# Sixteen substitutions and pairs in a nanobody against an oxidoreductase subunit

The target was a bacterial NAD(P)H-dependent oxidoreductase subunit E, possibly just one domain of it.

Target sequence: MSKQFSKEKMDEYEEILTHFPNKKAALLPTLRLVEEEFGYVDTEGCKLVADLLGLSPAYVYGVLTFYTHYNREWHGR

Starting nanobody, numbered sequentially along the chain: QVQLVESGGGLVQAGGSLRLSCAASGITFSLSIMAWYRQDPGKQRALVARITRGGYTQYDDSVKGRFTISRDNAKNTVHLQMNSLKPEDTAVYYCNALDTEELARYWGQGTQVTVSS

Modelled complex:
Amino acid sequence: MSKQFSKEKMDEYEEILTHFPNKKAALLPTLRLVEEEFGYVDTEGCKLVADLLGLSPAYVYGVLTFYTHYNREWHGR
Amino acid sequence: QVQLVESGGGLVQAGGSLRLSCAASGITFSLSIMAWYRQDPGKQRALVARITRGGYTQYDDSVKGRFTISRDNAKNTVHLQMNSLKPEDTAVYYCNALDTEELARYWGQGTQVTVSS
């Protein structure tokens, strides 16, 4: 079964979206919601975000990979 | 410029059915999350049903099995089929859109549903 947000997480997603100027700017905040809901972001989580925001899955994967690499380098982990 | 126009509300006896419709214009409908909310006097609007751009649906527990949300992206419409209606379903029902291209939320004017016992 594909991953889907609970009703409560969908409410949270909808509330925060209107605070961003475009869907690409909302991408990392939306991925954080996936991590909060499921504990991690995997392939199915990226597909969920791509569907929610109307972005390609490949684009979402690329941003996730860059974000996790960048975050590790900044924190020295 | 954005318009959400509800129709299909009215008075119906308990056990009956209604089909609400919402016609949307001025939004990127195929990229929008569509929903129906209800409002009781003195209360905040509450989610009844939601349908994502990909067709995933969510329902309030009180309406599961009785209501069905659907969308027609070709006609820019969303519907709520309301079956087995109860007096507790009496409320003003609002169409709601979250346009994920514009990142903006829009509301219709509402349609009254009244279920008599």
């Amino acid at each position: 079964m594909s991953k889907q947000f609970s009703k409560e997480k969908m409410d949270e997603y909808e509330e925060i979206l209107t605070h961003f100027p475009n869907k690409k700017a909302a991408l990392l905040p939306t991925l954080r919601l996936v991590e909060e809901e499921f504990g991690y972001v995997d392939t199915e989580g990226c597909k969920l975000v791509a569907d929610l925001l109307g972005l390609s899955p490949a684009y979402v994967y690329g941003v996730l990979t860059f974000y996790t690499h960048y975050n590790r380098e900044w924190h020295g982990r | 410029q954005v318009q959400l126009v509800e129709s299909g509300g009215g008075l119906v006896q308990a056990g009956g059915s209604l089909r609400l419709s919402c016609a949307a214009s001025g939004i990127t409908f195929s990229l929008s999350i569509m929903a129906w909310y209800r409002q009781d006097p003195g209360k905040q609007r509450a989610l009844v049903a939601r349908i994502t751009r990909g067709g995933y649906t969510q329902y309030d527990d009180s309406v599961k099995g009785r209501f069905t949300i659907s969308r027609d992206n070709a006609k820019n419409t969303v519907h709520l089929q309301m079956n087995s209606l109860k007096p507790e379903d009496t409320a003003v029902y609002y169409c709601n859109a979250l346009d994920t291209e514009e990142l903006a939320r829009y509301w219709g004017q509402g349609t009254q549903v009244t279920v008599s016992s």

All structures and outcomes here are a model's predictions, plausible but never verified by measurement.

## 1. Gly54Asn and Tyr56Phe

Both substitutions were in the binder's CDR2, where Gly54 grazed the target's Asp51 and Tyr56 rested against its Gln4. On this prediction, the pair would make binding stronger, and the candidate became the running best.

Asn54 packed against Asp51, while Phe56 kept the Gln4 contact without a hydroxyl. Giving position 54 a side chain may have filled a gap, but neither substitution can be credited alone.

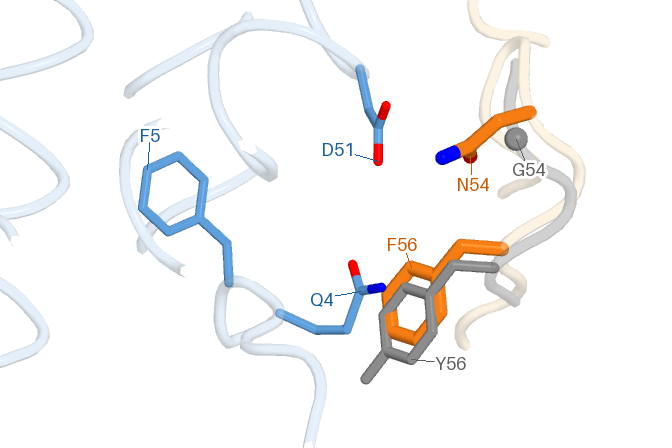
Tyr56Phe and Gly54Asn near the target's Gln4, Phe5 and Asp51, with old side chains in gray, new ones in orange and target residues in blue. Each close-up shows one of several predicted models, with close polar atoms joined by dashes; only those that persist from model to model count as bonds in the text.

## 2. Phe56Ser

This candidate swapped the ring lying against the target's Gln4 for a small polar side chain. The variant was predicted to bind much worse, so Phe56 stayed.

The nanobody adopted a different pose, with Ser56 hydrogen-bonded to the target's Asp11. A broad aromatic face, whether Tyr or Phe, probably helped hold the original arrangement in a way serine could not.

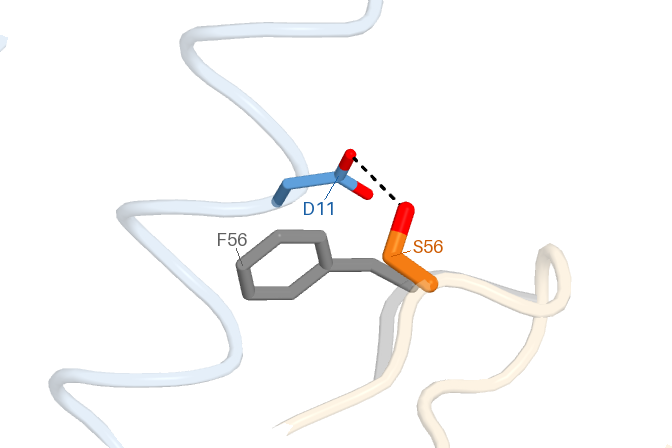
Phe56Ser and the target's Asp11, with the old binder laid onto the new pose.

## 3. Thr100Val

In CDR3, Thr100 only brushed the target's Tyr13, Leu17, Lys23 and Leu52. If Thr100Val were made, binding would probably be improved, and this became the running best.

Val100 settled against the target's Leu17 and Leu53, although the binder's Arg105 lost its packing against Glu14. Valine is shaped like threonine, with a methyl in place of the hydroxyl, which likely suited these greasy neighbors.

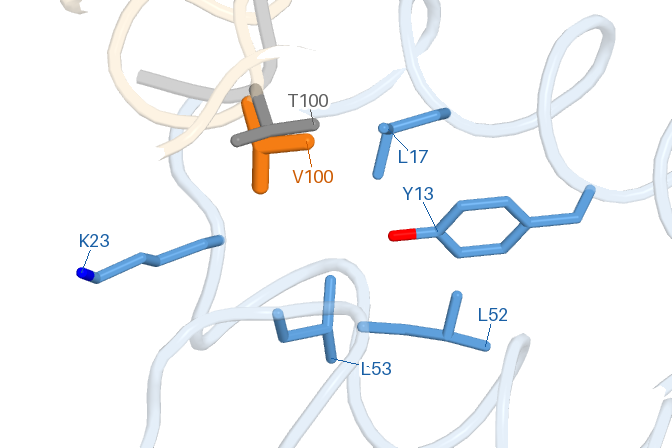
Thr100Val among the target's Tyr13, Leu17, Lys23, Leu52 and Leu53.

## 4. Tyr59Trp

Tyr59, in CDR2, used its backbone to hydrogen-bond with the target's Lys7. The Tyr59Trp variant's affinity was estimated to be close to that of the running best, and Tyr59 was retained.

Trp59 made the same bond. Because the contact came from the main chain, a larger ring apparently had little to add.

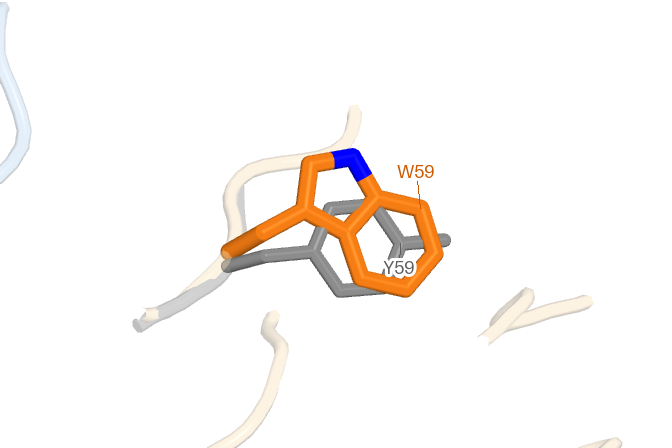
Tyr59Trp, with no target residue close enough to be drawn.

## 5. Ile33Met and Phe56Tyr

Ile33, in CDR1, sat against the target's Tyr13 and Glu14, and the second substitution restored the starting tyrosine beside its Gln4. Predicted binding deteriorated, and neither was kept.

Met33 additionally reached Met10, while Tyr56 held on to Gln4. Elsewhere, the binder's Tyr37 gained a hydrogen bond to Glu14, and its Arg53 and Val100 picked up the target's Gly54 and Lys23, respectively. These extra contacts do not explain the decline, which could have come from either substitution.

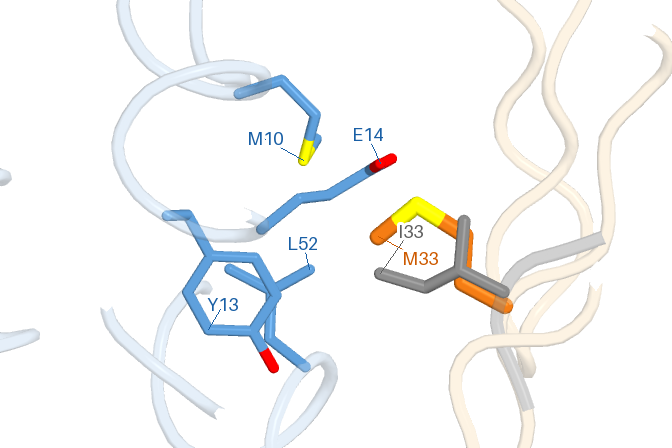
Ile33Met beside the target's Met10, Tyr13, Glu14 and Leu52.

## 6. Ile33Tyr

Here a bulky ring replaced the isoleucine lying against the target's Tyr13 and Glu14. In the Ile33Tyr variant, the modelled interaction was greatly weakened, so Ile33 remained.

Tyr33 packed against Met10, Tyr13 and Leu52 and hydrogen-bonded to the Leu52 backbone. It gave up Glu14, which the binder's Arg50 now leaned on, and the binder's Gln58 lost its bond to the target's Ser6 backbone. With the methionine candidate, this suggested that the site prefers a compact side chain to a longer reach.

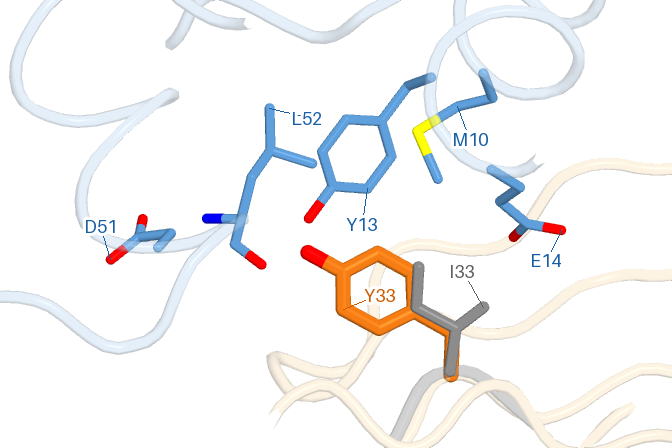
Ile33Tyr near the target's Met10, Tyr13, Glu14, Asp51 and Leu52.

## 7. Arg50Val

Arg50, in CDR2, lay against the target's Met10 and formed salt bridges with Asp11 and Glu14. On this prediction, Arg50Val would make binding far weaker, and it was discarded.

The model could no longer place the nanobody reliably. Arginine offers a long stalk for packing and a positive tip for neighboring acids, and short, neutral valine presumably could do neither job.

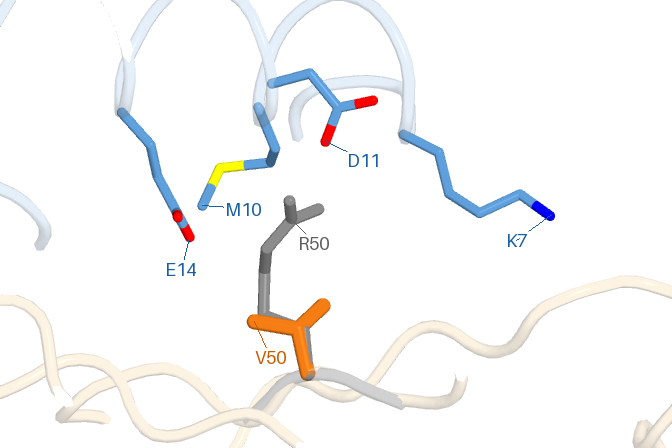
Arg50Val laid onto the earlier design's pose, near the target's Lys7, Met10, Asp11 and Glu14.

## 8. Tyr59His

This candidate put a smaller, more polar ring on the residue whose backbone bonded to the target's Lys7. The variant was predicted to bind about the same, leaving the running best unchanged.

His59 preserved the bond, as tryptophan had. Among these rings, at least, identity seemed to matter little.

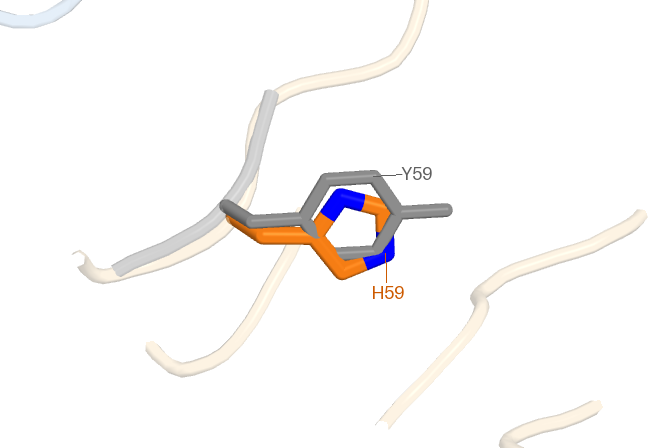
Tyr59His, with no target residue near enough to appear.

## 9. Leu31Met and Leu103Thr

Leu31, in CDR1, made glancing contact with the target's Lys23 and Gly54, while Leu103, in CDR3, lay against its Leu17, Phe20 and Asn22. With both substitutions, binding would probably be improved, and the pair entered the running best.

Met31 packed against the target's Gly54. Thr103 kept Leu17 and Asn22 and traded packing on Phe20 for a hydrogen bond to its backbone, while the binder's Arg105 regained its packing against Glu14. A small hydroxyl-bearing residue may suit this target loop's exposed backbone, though Met31 could equally account for the gain.

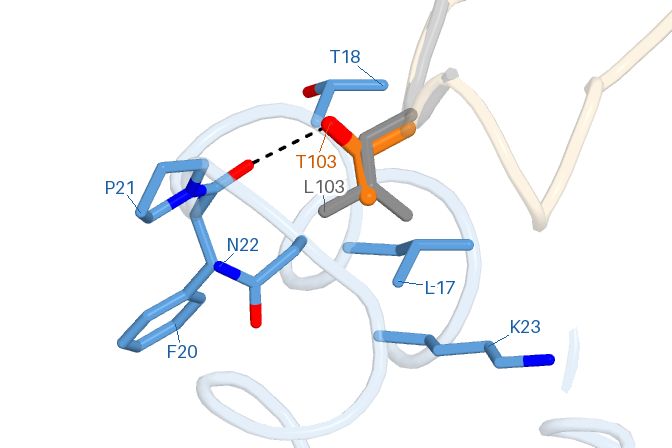
Leu103Thr beside the target's Leu17, Phe20, Asn22 and Lys23.

## 10. Ala104Lys

Ala104, in CDR3, had no consistent contact with the target. The Ala104Lys variant's affinity was estimated to be near that of the running best, and the alanine stayed.

Lys104 found no lasting partner either. Its positive charge was probably too far from the target's acids to be useful.

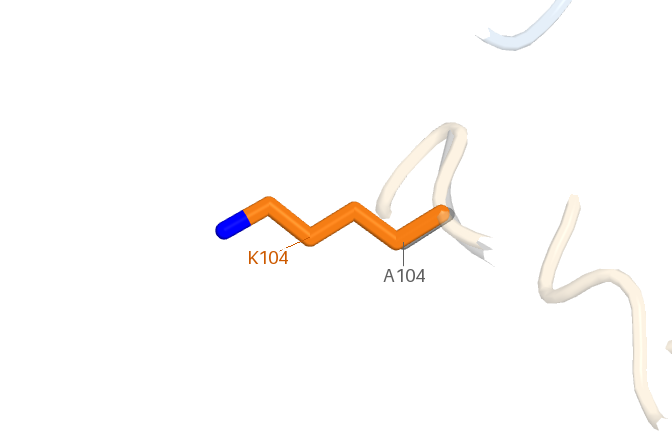
Ala104Lys, with no target residue within drawing range.

## 11. Gln58Leu and Leu98His

Gln58, in CDR2, hydrogen-bonded to the backbone of the target's Phe5 and Ser6 and packed against Lys7 and Met10. Leu98, in CDR3, rested on the target's Glu14 and Leu17. Predicted binding after these substitutions deteriorated sharply, and both were dropped.

The pose changed, putting Leu58 against Leu17 and His98 against Met10. Leucine cannot reproduce glutamine's side-chain hydrogen bonds, and histidine is more polar than the leucine it replaced, so either could have unseated the binder.

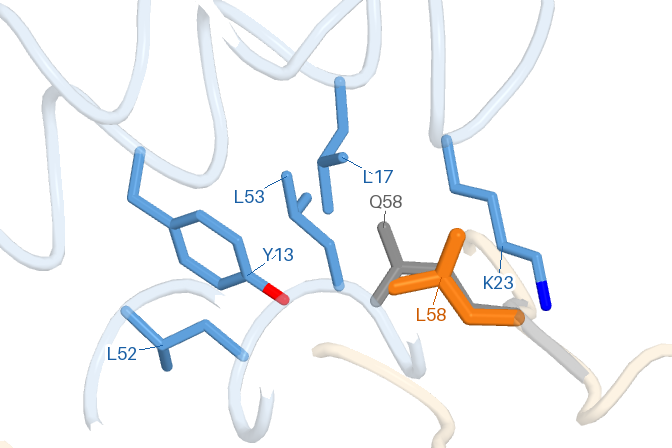
Gln58Leu near the target's Tyr13, Leu17, Lys23, Leu52 and Leu53, with the old binder laid onto the new pose.

## 12. Arg50Leu and Tyr59Phe

This candidate replaced the arginine contacting the target's Met10, Asp11 and Glu14, along with the tyrosine whose backbone bonded to Lys7. In this variant, the computed interaction was severely weakened, and the running best stood.

No trustworthy pose emerged. Position 59 had tolerated other rings, whereas Arg50Val alone had been very damaging, so the missing salt bridges were the likelier cause.

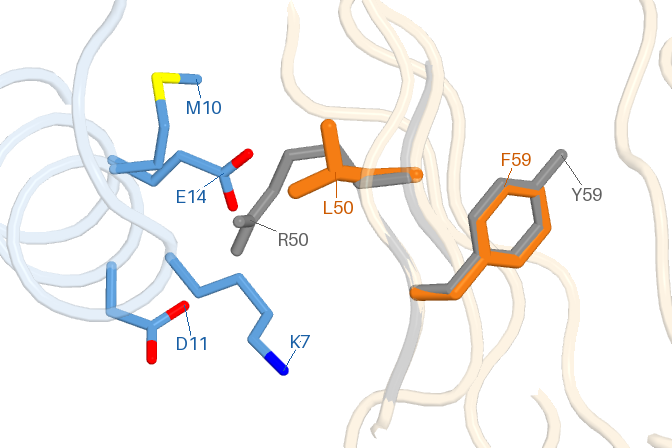
Arg50Leu and Tyr59Phe laid onto the earlier design's pose, near the target's Lys7, Met10, Asp11 and Glu14.

## 13. Tyr59Val and Leu98Gln

Tyr59 supplied the backbone bond to the target's Lys7, and Leu98 covered its Glu14 and Leu17. On this prediction, the two substitutions would make binding much weaker, so neither was carried forward.

The model did not settle on a binding position. A polar amide may have been a poor partner for the target's Leu17, but losing the ring at 59 could also have unsettled the nanobody.

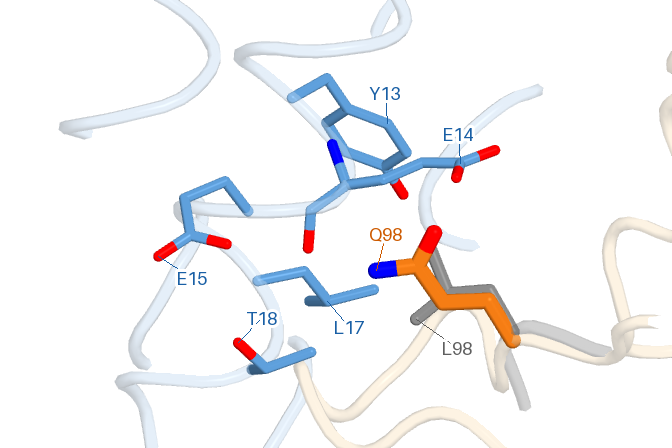
Leu98Gln laid onto the earlier design's pose, beside the target's Tyr13, Glu14 and Leu17.

## 14. Thr52His and Val100Leu

Thr52, in CDR2, just reached the target's Met10, while Val100 sat against its Leu17 and Leu53. This variant was predicted to bind far worse and was set aside.

His52 packed against Met10, and Leu100 kept both leucine partners. The binder's Met31 moved from the target's Gly54 to Lys23, its Arg53 picked up Gly54, and its Thr103 leaned on Phe20. Meanwhile, the binder's Gln58 lost its Ser6 bond and its framework Asp61 lost a salt bridge to Lys7. Added bulk at either site may have nudged the binder out of alignment.

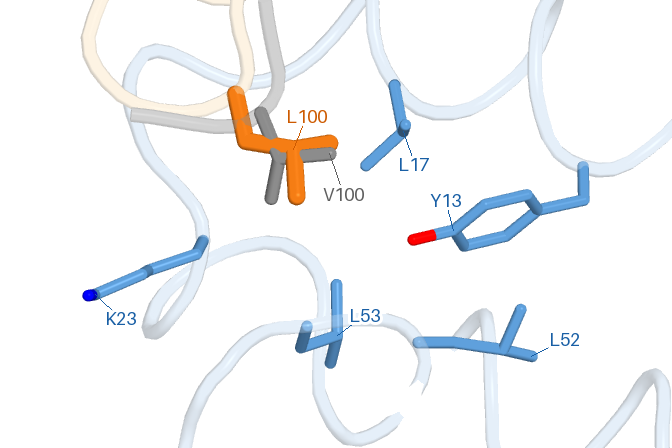
Val100Leu among the target's Tyr13, Leu17, Lys23, Leu52 and Leu53.

## 15. Thr52Leu

Here only Thr52, with its faint contact to the target's Met10, was changed. If Thr52Leu were made, binding would probably be about the same, so the threonine was retained.

Leu52 packed against Met10, but the binder's Gln58 again lost its bond to the target's Ser6 backbone. The two effects may have cancelled. That lost bond alone therefore seemed unlikely to explain the large declines seen earlier.

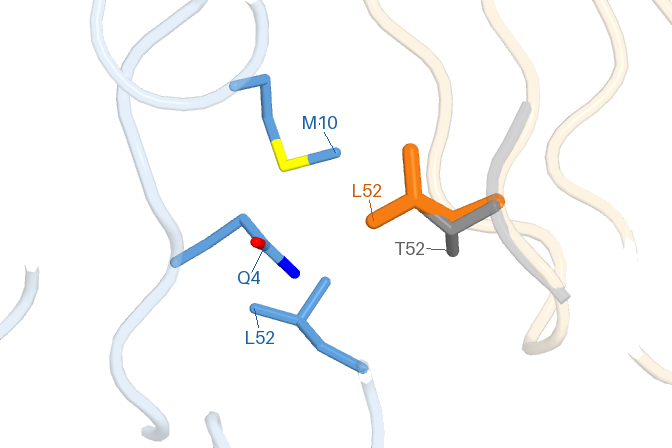
Thr52Leu near the target's Gln4, Met10 and Leu52.

## 16. Leu98Lys and Thr103Asn

In CDR3, Leu98 rested on the target's Glu14 and Leu17, while Thr103 touched Leu17 and Asn22 and bonded to the Phe20 backbone. The variant's affinity was estimated to be far below that of the running best, and it was not adopted.

No dependable pose was found. Although lysine might have paired with Glu14, both substitutions put more polar groups beside Leu17, which may have spoiled that hydrophobic contact.

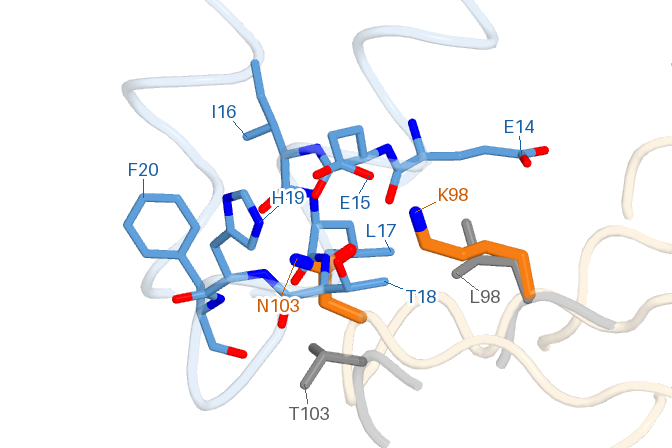
Thr103Asn and Leu98Lys laid onto the earlier design's pose, near the target's Glu14, Leu17 and Phe20.

## What this target wants from a binder

Candidate 9 was the overall best, carrying Leu31Met, Gly54Asn, Tyr56Phe, Thr100Val and Leu103Thr. It was predicted to bind far better than the start, with a confidently modelled interface.

Final sequence: QVQLVESGGGLVQAGGSLRLSCAASGITFSMSIMAWYRQDPGKQRALVARITRNGFTQYDDSVKGRFTISRDNAKNTVHLQMNSLKPEDTAVYYCNALDVEETARYWGQGTQVTVSS

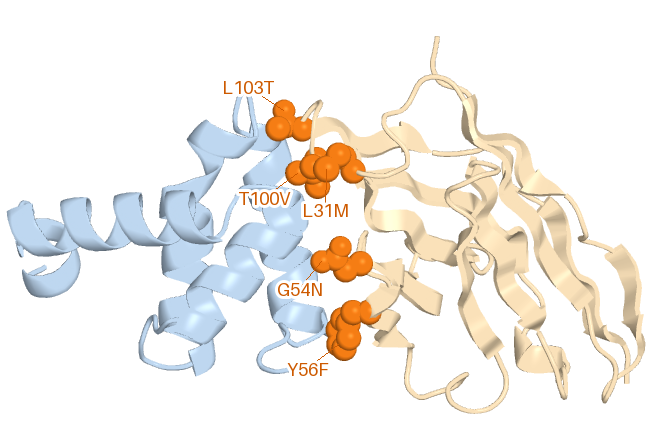
The final complex, with the target in pale blue, the binder in pale orange and side chains that differ from the start as orange spheres.

The predictions favored positive charge facing the target's Asp11 and Glu14, above all from the binder's Arg50, with Arg105 also bridging to Glu14. Near the target's N-terminus, they favored an aromatic residue at binder position 56 against Gln4, and probably Gln58 for its backbone hydrogen bonds. The binder's Asp61 and Glu101 paired with Lys7 and Lys23, and its Arg53 bonded to the Asp51 backbone, though none was varied.

Modest hydrophobic side chains were favored elsewhere: the binder's Ile33 against Tyr13 and Glu14, Val100 against Leu17 and Leu53, and probably Leu98 against Glu14 and Leu17. Met31, Asn54, Phe56 and Thr103 arrived in pairs, so their individual benefits remained uncertain. Binder positions 52, 59 and 104 tolerated some changes without predicted gain.

The predictions argued against neutralizing Arg50, shrinking the ring at 56 to serine or putting a bulky ring at 33. Polar residues at 98 and extra bulk at 100 also looked risky, although they were only tried alongside other substitutions.